The target is an anti-sigma factor antagonist from Streptomyces.

Target sequence: MSDEPQLAVEHVGDTGTVVAVTGEIDYHSSPVLRTGVGELIAEGHHHLVLDMSGVSFCDSSGLSTLVGLWHRARAAGGSLTLAAVSDRLARLLRMTGLDQILVVDAGTEEALARLRGGGGGGGGSGGGSDI

Starting binder sequence: DEDEDEDDDEEEKKKYIIFALKVLLLLLRDEGFDKEDVKKILQNVAKNSPDPDVVKAAQEAINNRDDDLEEDIKKLIKLVLDQ

Predicted structure:
């Protein structure tokens, strides 16, 4: 059996939508993530938290897909946050400079708390709409 | 200075620079990012490169107003691969 990525979606009241991602995000599997999360954005779920705790690998195709989804969420007036990224992925984000674009929280509860605390222009929202 | 450990750090940094440049190409080609968004990420590449020629080429691409940024990024990838 191939290890395709799995997406488990949980809508948390009016606060946001948590998408638990399990598996590898690479050239072959990024379309699953792009389609699944993209459909949530198109359906009106504009505040997304990607739980990355189950993600074992992410290459340049995967990172490009994450940035594209972040961009789409911001264009819809929402947000996209990564939660519980591995040490390796955190290092990759830092070394590529993508940590200046993608918001990363230690866990889904911290990401949801950020959304509940009101994203009234604070945090990373000021820079997100133009890149 | 007698510290030679920077050669290992430089090799690892080259791998991340190539990785970042590949992401930038995909953002321009596949995700529809504009040049200004990509230039912000290129600033980080310039900061992290151990090769002065790569740093200079990245800064020139960042400062170029009407150039083909995709071609500049391809040139940067070639420069990093050659060293």
């Amino acid at each position: 059996m191939s290890d395709e990525p799995q997406l488990a979606v949980e809508h948390v009241g009016d606060t946001g939508t948590v998408v638990a991602v399990t598996g590898e995000i690479d050239y072959h599997s990024s379309p699953v993530l792009r389609t699944g999360v993209g459909e949530l954005i198109a359906e009106g779920h504009h505040h997304l938290v990607l739980d990355m705790s189950g993600v074992s690998f992410c290459d340049s195709s995967g990172l490009s897909t994450l940035v594209g989804l972040w961009h789409r969420a911001r264009a819809a007036g929402g947000s996209l946050t990564l939660a519980a990224v591995s040490d390796r992925l955190a290092r990759l984000l830092r070394m590529t400079g993508l940590d200046q674009i993608l918001v990363v929280d230690a866990g889904t509860e911290e990401a949801l708390a950020r959304l509940r605390g009101g994203g009234g222009g604070g945090g990373g929202s000021g820079g997100g709409s133009d890149i | 200075d007698e510290d030679e450990d920077e050669d290992d750090d430089e090799e690892e940094k080259k791998k991340y620079i190539i990785f970042a440049l590949k992401v930038l190409l995909l953002l321009l080609r596949d995700e529809g990012f504009d040049k200004e968004d990509v230039k912000k990420i290129l600033q980080n590449v310039a900061k992290n490169s151990p090769d002065p020629d790569v740093v200079k080429a990245a800064q020139e691409a960042i400062n170029n107003r009407d150039d083909d940024l995709e071609e500049d990024i391809k040139k940067l990838i070639k420069l990093v691969l050659d060293q």

Every structure and every effect on binding described here is a computed prediction, not a measurement.

Could I trouble you to assess whether changing phenylalanine 33 to aspartate, in the binder's loop, makes a better or a worse binder? A far worse one is predicted. Phe33 rests against the target's Val67, Gly68 and His71, whereas the aspartate variant cannot be placed reliably on the target. A short, charged side chain is probably a poor cover for this largely nonpolar patch. The starting design remains the running best.

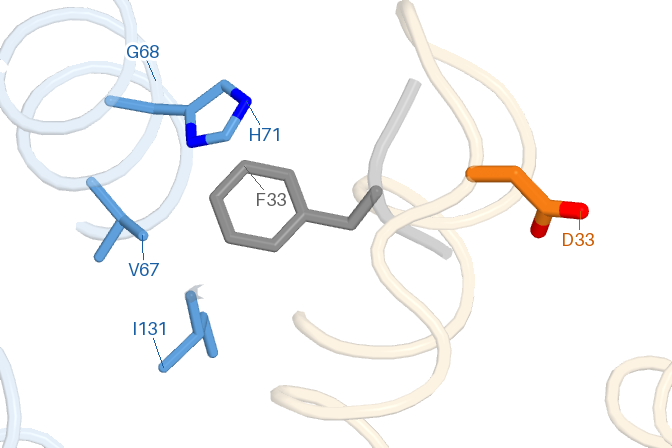
Phenylalanine 33 to aspartate, overlaid on the earlier pose, with the old side chain gray, the new one orange, and target residues including Val67, Gly68 and His71 blue. Only one of the repeated predictions is pictured each time, with dashes for its possible hydrogen bonds; some don't hold up in repeat predictions, and the text doesn't count them.

Would you expect valine 23 to tyrosine, in the first helix, to help this binder engage the target? No, it is predicted to hinder engagement. Val23 nestles among the target's Ser60, Leu63 and Ser64. With tyrosine the binding arrangement becomes uncertain, suggesting too little room for a large ring, and valine stays.

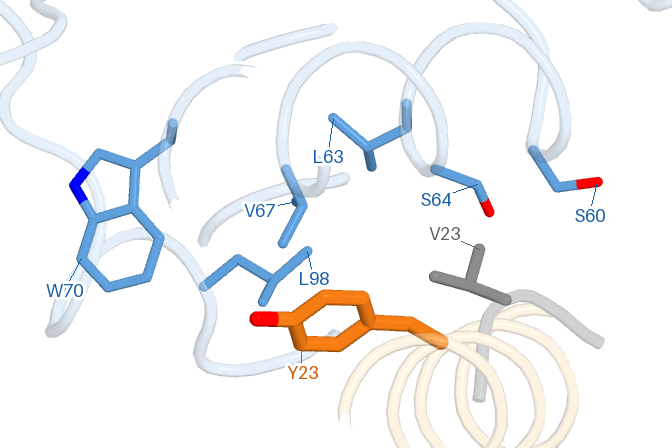
Valine 23 to tyrosine, near the target's Ser60, Leu63, Ser64 and Trp70.

How would binding shift if the binder took on asparagine 44 to histidine, in its second helix? It is predicted to strengthen. Asn44 only grazes the target's Gly97. His44 lies against Thr96 and Gly97 and hydrogen bonds to the target backbone at Met95 and Gly97, so the larger polar ring seems to reach groups that asparagine misses. The binder's Asp37 and Ile41 also gain contacts, with the target's Ile101 and Gly97 respectively. This variant becomes the running best.

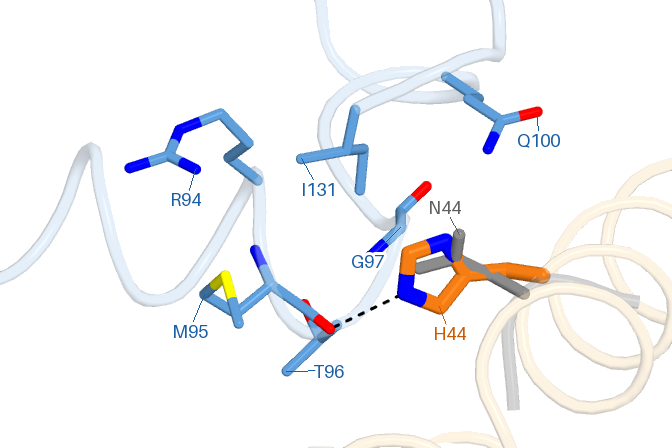
Asparagine 44 to histidine, beside the target's Met95, Thr96 and Gly97.

Leucine 27 to lysine, in the binder's first helix: keep or toss? Toss; predicted binding worsens greatly. Leu27 sits against the target's Ser64 and Val67, and with lysine no dependable complex emerges. The likely cost is bringing a charge into a spot that suits a nonpolar side chain.

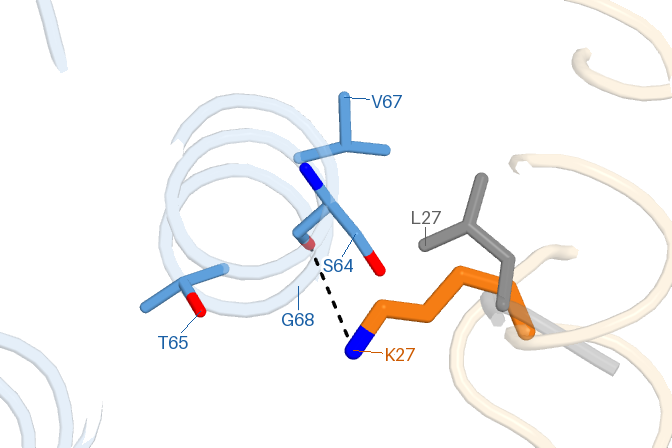
Leucine 27 to lysine, near the target's Ser64 and Val67.

True or false: leucine 27 to histidine, with aspartate 34 to phenylalanine in the loop, would cost the binder some binding. True, a loss is predicted. His27 still touches the target's Ser64 and Val67 and hydrogen bonds to the side chain and backbone of Ser64. Phe34 leans on the target's His71 and Arg74 but gives up Asp34's salt bridge to Arg74. The new contacts may not repay the lost charge pair or the lost leucine, but the two effects cannot be separated. Neither substitution is kept.

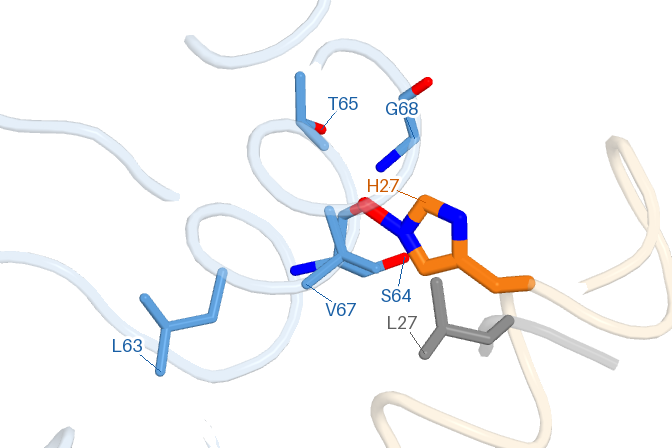
Leucine 27 to histidine, with the target's Ser64, Val67 and Gly68.

Does valine 23 to phenylalanine turn this into a better or a worse binder? A worse binder, by prediction. In the running best, Val23 touches the target's Ser60, Leu63, Ser64 and Leu98. Phe23 retains only the last two, and the binder's Phe19 loses touch with the target's Asp59. As with tyrosine, the ring appears too bulky to settle here, so it is dropped.

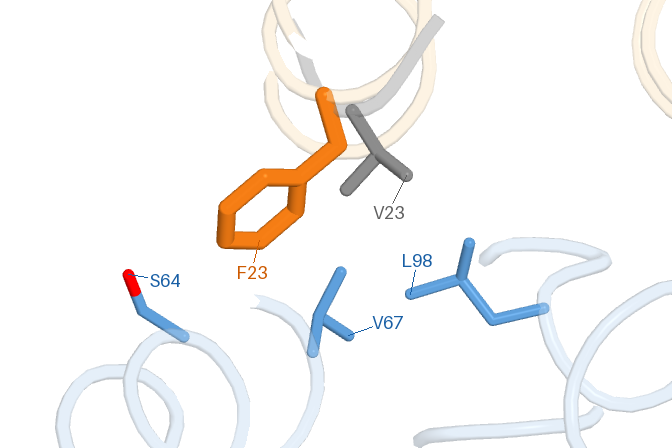
Valine 23 to phenylalanine, with the old binder overlaid on the new pose, near the target's Ser64, Val67 and Leu98.

Would you expect valine 23 to threonine to help the binder engage the target? Yes, it is predicted to help. Threonine is about the size of valine, with a hydroxyl in place of one methyl group. It keeps the contacts with the target's Leu63, Ser64 and Leu98 and hydrogen bonds to Ser60, which plausibly suits a tight site lined by both serines and leucines. The binder's Phe19 also gains a backbone hydrogen bond with Ser60, and its Glu31 meets the target's Gly68. Thr23 joins His44 in the running best.

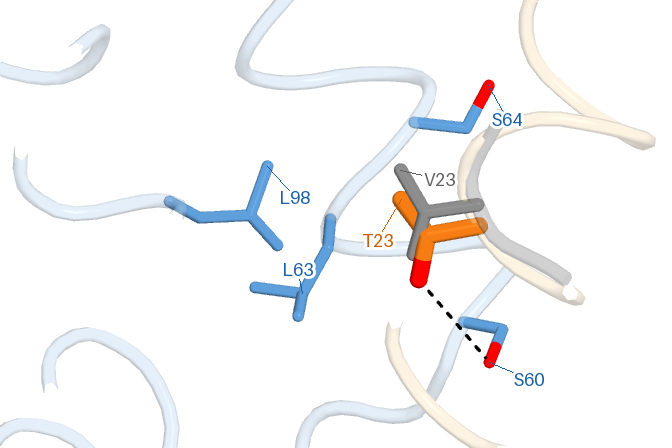
Valine 23 to threonine, among the target's Ser60, Leu63, Ser64 and Leu98.

How would binding shift if the binder took on histidine 44 to phenylalanine? It is expected to weaken. Both rings cover the target's Met95, Thr96 and Gly97, but phenylalanine cannot make histidine's hydrogen bond to the Met95 backbone. Hydrogen bonds from the binder's Phe19 and Asp37, to the target's Ser60 and His71, also disappear. Histidine seems to offer more than bulk, and it stays.

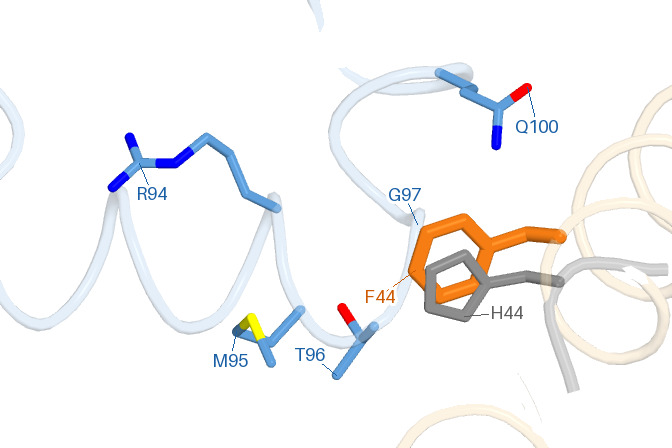
Histidine 44 to phenylalanine, against the target's Met95, Thr96 and Gly97.

Tyrosine 16 to asparagine plus threonine 23 to valine, both in the binder's first helix: keep or toss? Toss; modelled binding worsens sharply. Asn16 holds on to the target's Met95 and Thr96 but no longer reaches Leu92. Val23 fills the same site as threonine, though the hydrogen bonds linking binder positions 19 and 23 to the target's Ser60 are gone. Restoring valine undoes an earlier gain, and losing the tyrosine ring may add to the damage.

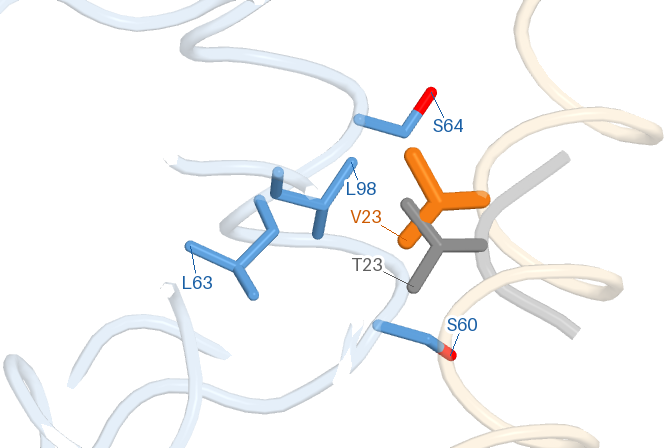
Threonine 23 to valine, among the target's Ser60, Leu63, Ser64 and Leu98.

True or false: threonine 23 to glutamate would cost the binder some binding. True, and the predicted loss is large. Thr23 fits between the target's Ser60, Leu63, Ser64 and Leu98, while the glutamate variant finds no convincing position on the target. Glutamate is probably too long, and none of these neighbours can offset its charge. Threonine is retained.

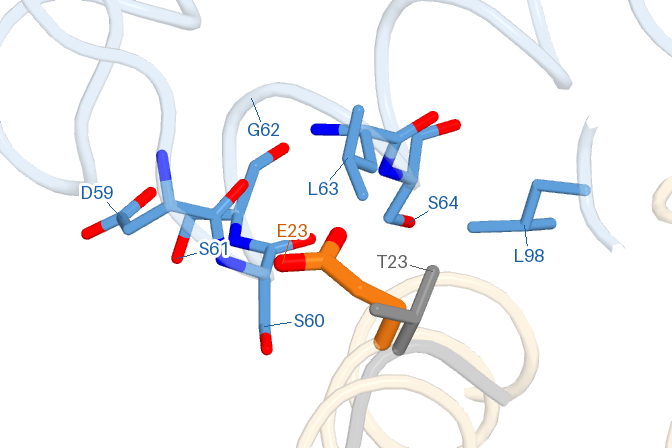
Threonine 23 to glutamate, overlaid on the earlier pose, near the target's Ser60, Leu63, Ser64 and Leu98.

Could you assess whether glutamate 31 to alanine, in the loop, makes a better or a worse binder? A much worse binder is predicted. Glu31 forms a salt bridge with the target's Arg34 and also touches Thr65 and Gly68. Alanine removes both charge and reach, and leaves the binder's placement in doubt. The charge pair may help anchor the loop, and Glu31 stays.

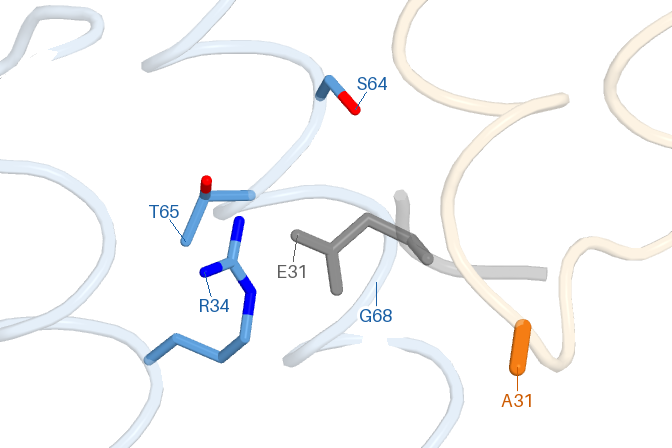
Glutamate 31 to alanine, overlaid on the earlier pose, with the target's Arg34, Thr65 and Gly68.

Would you expect leucine 26 to lysine in the first helix, together with glutamate 31 to phenylalanine, to help this binder engage? No, the pair is predicted to hinder it severely. Lys26 exchanges leucine's contacts with the target's Ser60 and Ser61 for a hydrogen bond to Ser60. Phe31 touches only the target's Gly68, forfeiting the Arg34 salt bridge. Elsewhere, the binder gains contacts with the target's Trp70 and Ile101 but loses the hydrogen bonds of its own Phe19 and Asp37. The result fits a need for Glu31, although lysine may share the blame. Both substitutions are discarded.

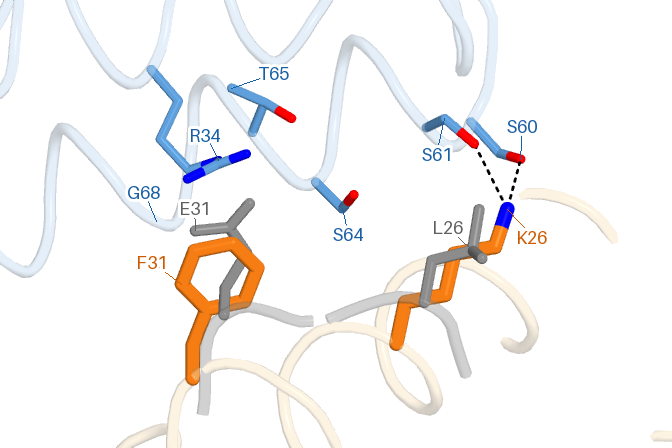
Leucine 26 to lysine and glutamate 31 to phenylalanine, with the target's Arg34, Ser60, Ser61 and Gly68.

How would binding shift with phenylalanine 19 to leucine in the binder's first helix and isoleucine 41 to valine in its second? The prediction is that it weakens. Leu19 keeps the target's Ser60, Leu92 and Thr96 but loses Asp59, Leu63 and the backbone hydrogen bond with Ser60. Val41 keeps the target's Leu98 and Ile101 but loses Gly97. A new salt bridge from the binder's Asp37 to the target's Arg74 apparently does not compensate. Either smaller side chain could be responsible, and neither is carried forward.

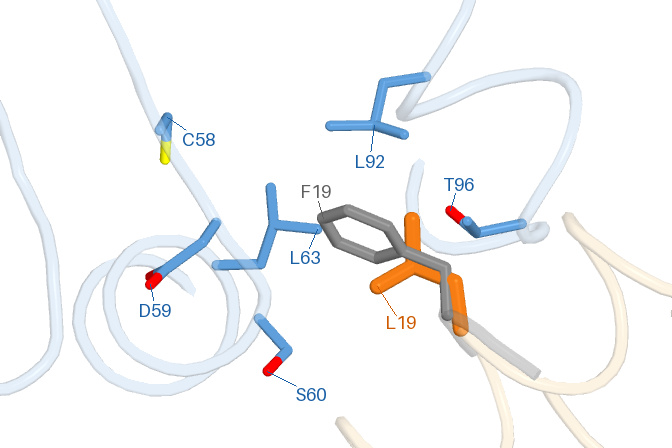
Phenylalanine 19 to leucine, near the target's Asp59, Ser60, Leu63, Leu92 and Thr96.

Glutamate 12 to arginine with leucine 27 to serine, both in the binder's first helix: keep or toss? Toss; computed binding worsens. Glu12 makes a salt bridge with the target's Arg91, whereas Arg12 brings two positive charges together. Ser27 adds a hydrogen bond to the target's Ser64 but loses leucine's packing against Ser64 and Val67. Repulsion and lost nonpolar contact are both plausible causes.

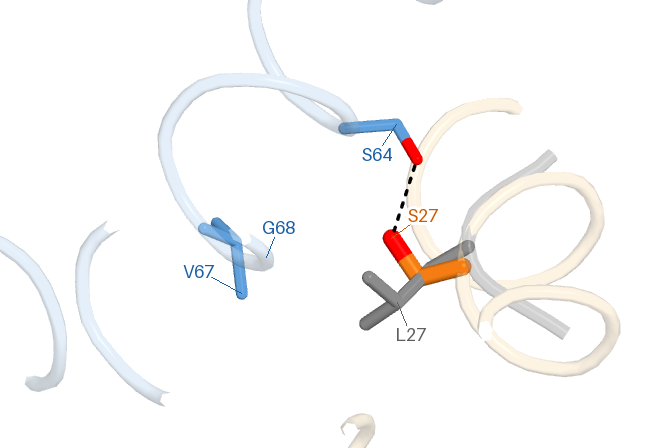
Leucine 27 to serine, beside the target's Ser64, Val67 and Gly68.

True or false: phenylalanine 19 to threonine, with aspartate 34 to proline, would cost the binder some binding. False; it is predicted to gain. Thr19 touches only the target's Ser60 and Thr96, giving up Asp59, Leu63, Leu92 and the backbone hydrogen bond with Ser60. Pro34 settles against the target's His71, which Asp34 hardly reaches, and the binder's Tyr16 gains a hydrogen bond to the target's Arg91 while leaving Thr96. Proline may also steady the loop, but with so much lost, the contacts do not fully explain the gain. Neither substitution can be credited alone, and both enter the running best.

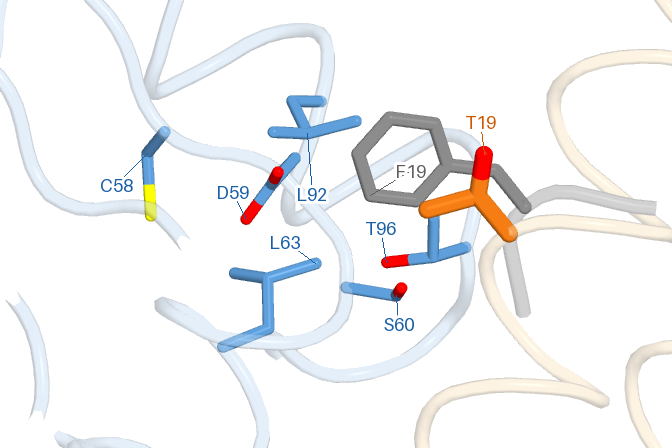
Phenylalanine 19 to threonine, near the target's Ser60, Leu63, Leu92 and Thr96.

Would you judge that threonine 19 to methionine makes a better or a worse binder? A worse one is predicted. Met19 touches the target's Asp59 and Leu92 in place of Ser60 and Thr96, and the binder's Tyr16 returns to Thr96. The compact, polar threonine may match its two hydroxyl-bearing neighbours better than a long, flexible chain matches the new ones. Thr19 stays.

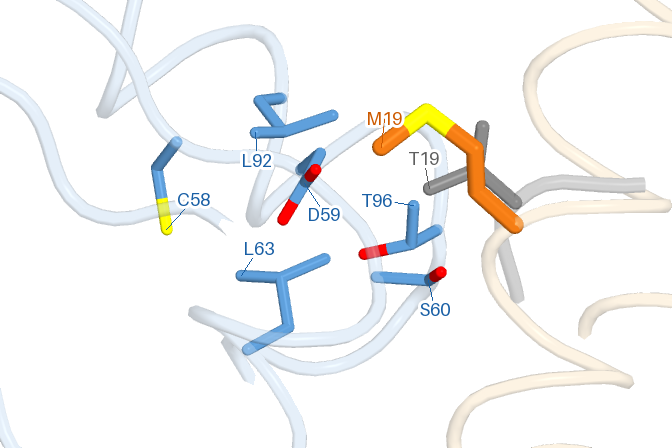
Threonine 19 to methionine, with the target's Asp59, Ser60, Leu92 and Thr96.

Would you expect threonine 23 to valine, now on its own, to help the binder engage the target? No, it is predicted to hinder engagement. Both residues touch the target's Leu63, Ser64 and Leu98, and valine even adds Ser60. In this running best Thr23 shows no hydrogen bond to Ser60, so that bond cannot be the whole reason for threonine's advantage, and the contacts leave the result unexplained. Threonine stays.

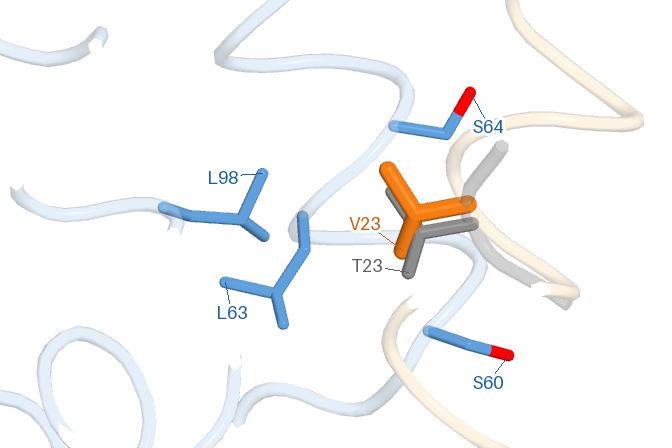
Threonine 23 to valine, beside the target's Ser60, Leu63, Ser64 and Leu98.

The best design overall carries phenylalanine 19 to threonine, valine 23 to threonine, aspartate 34 to proline and asparagine 44 to histidine. Its interface is modelled with confidence, and it is predicted to bind far better than the start.

Final binder sequence: DEDEDEDDDEEEKKKYIITALKTLLLLLRDEGFPKEDVKKILQHVAKNSPDPDVVKAAQEAINNRDDDLEEDIKKLIKLVLDQ

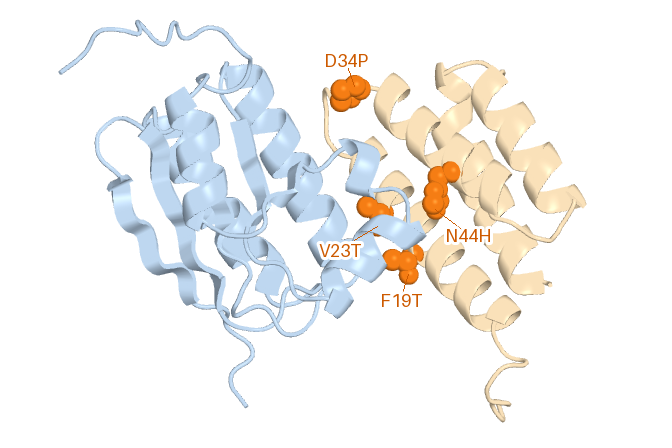
The whole final complex, with the target pale blue, the binder pale orange and the side chains that differ from the start as orange spheres.

The predictions favor a binder whose first helix lies along the target's Ser60 to Val67 and Arg91 to Thr96. Binder position 23 wants a small side chain, with threonine preferred to valine, and aromatic rings and glutamate best avoided. Position 27 does best with leucine against the target's Val67: lysine fares badly, and variants with histidine or serine lose despite added hydrogen bonds, though each carries a second substitution. At position 19, threonine is preferred to methionine. Paired substitutions suggest, less firmly, keeping the binder's Tyr16 over the target's Leu92 and Met95, and an acid at position 12 facing the target's Arg91.

In the binder's loop, the predictions favor glutamate at 31, within reach of the target's Arg34, and phenylalanine over aspartate at 33, against Val67 and His71. Proline at 34 is supported only in combination with Thr19. In the second helix they favor histidine at 44, a ring that can both cover the target's Met95 to Gly97 and hydrogen bond to that backbone, and more tentatively isoleucine at 41, against the target's Gly97, Leu98 and Ile101.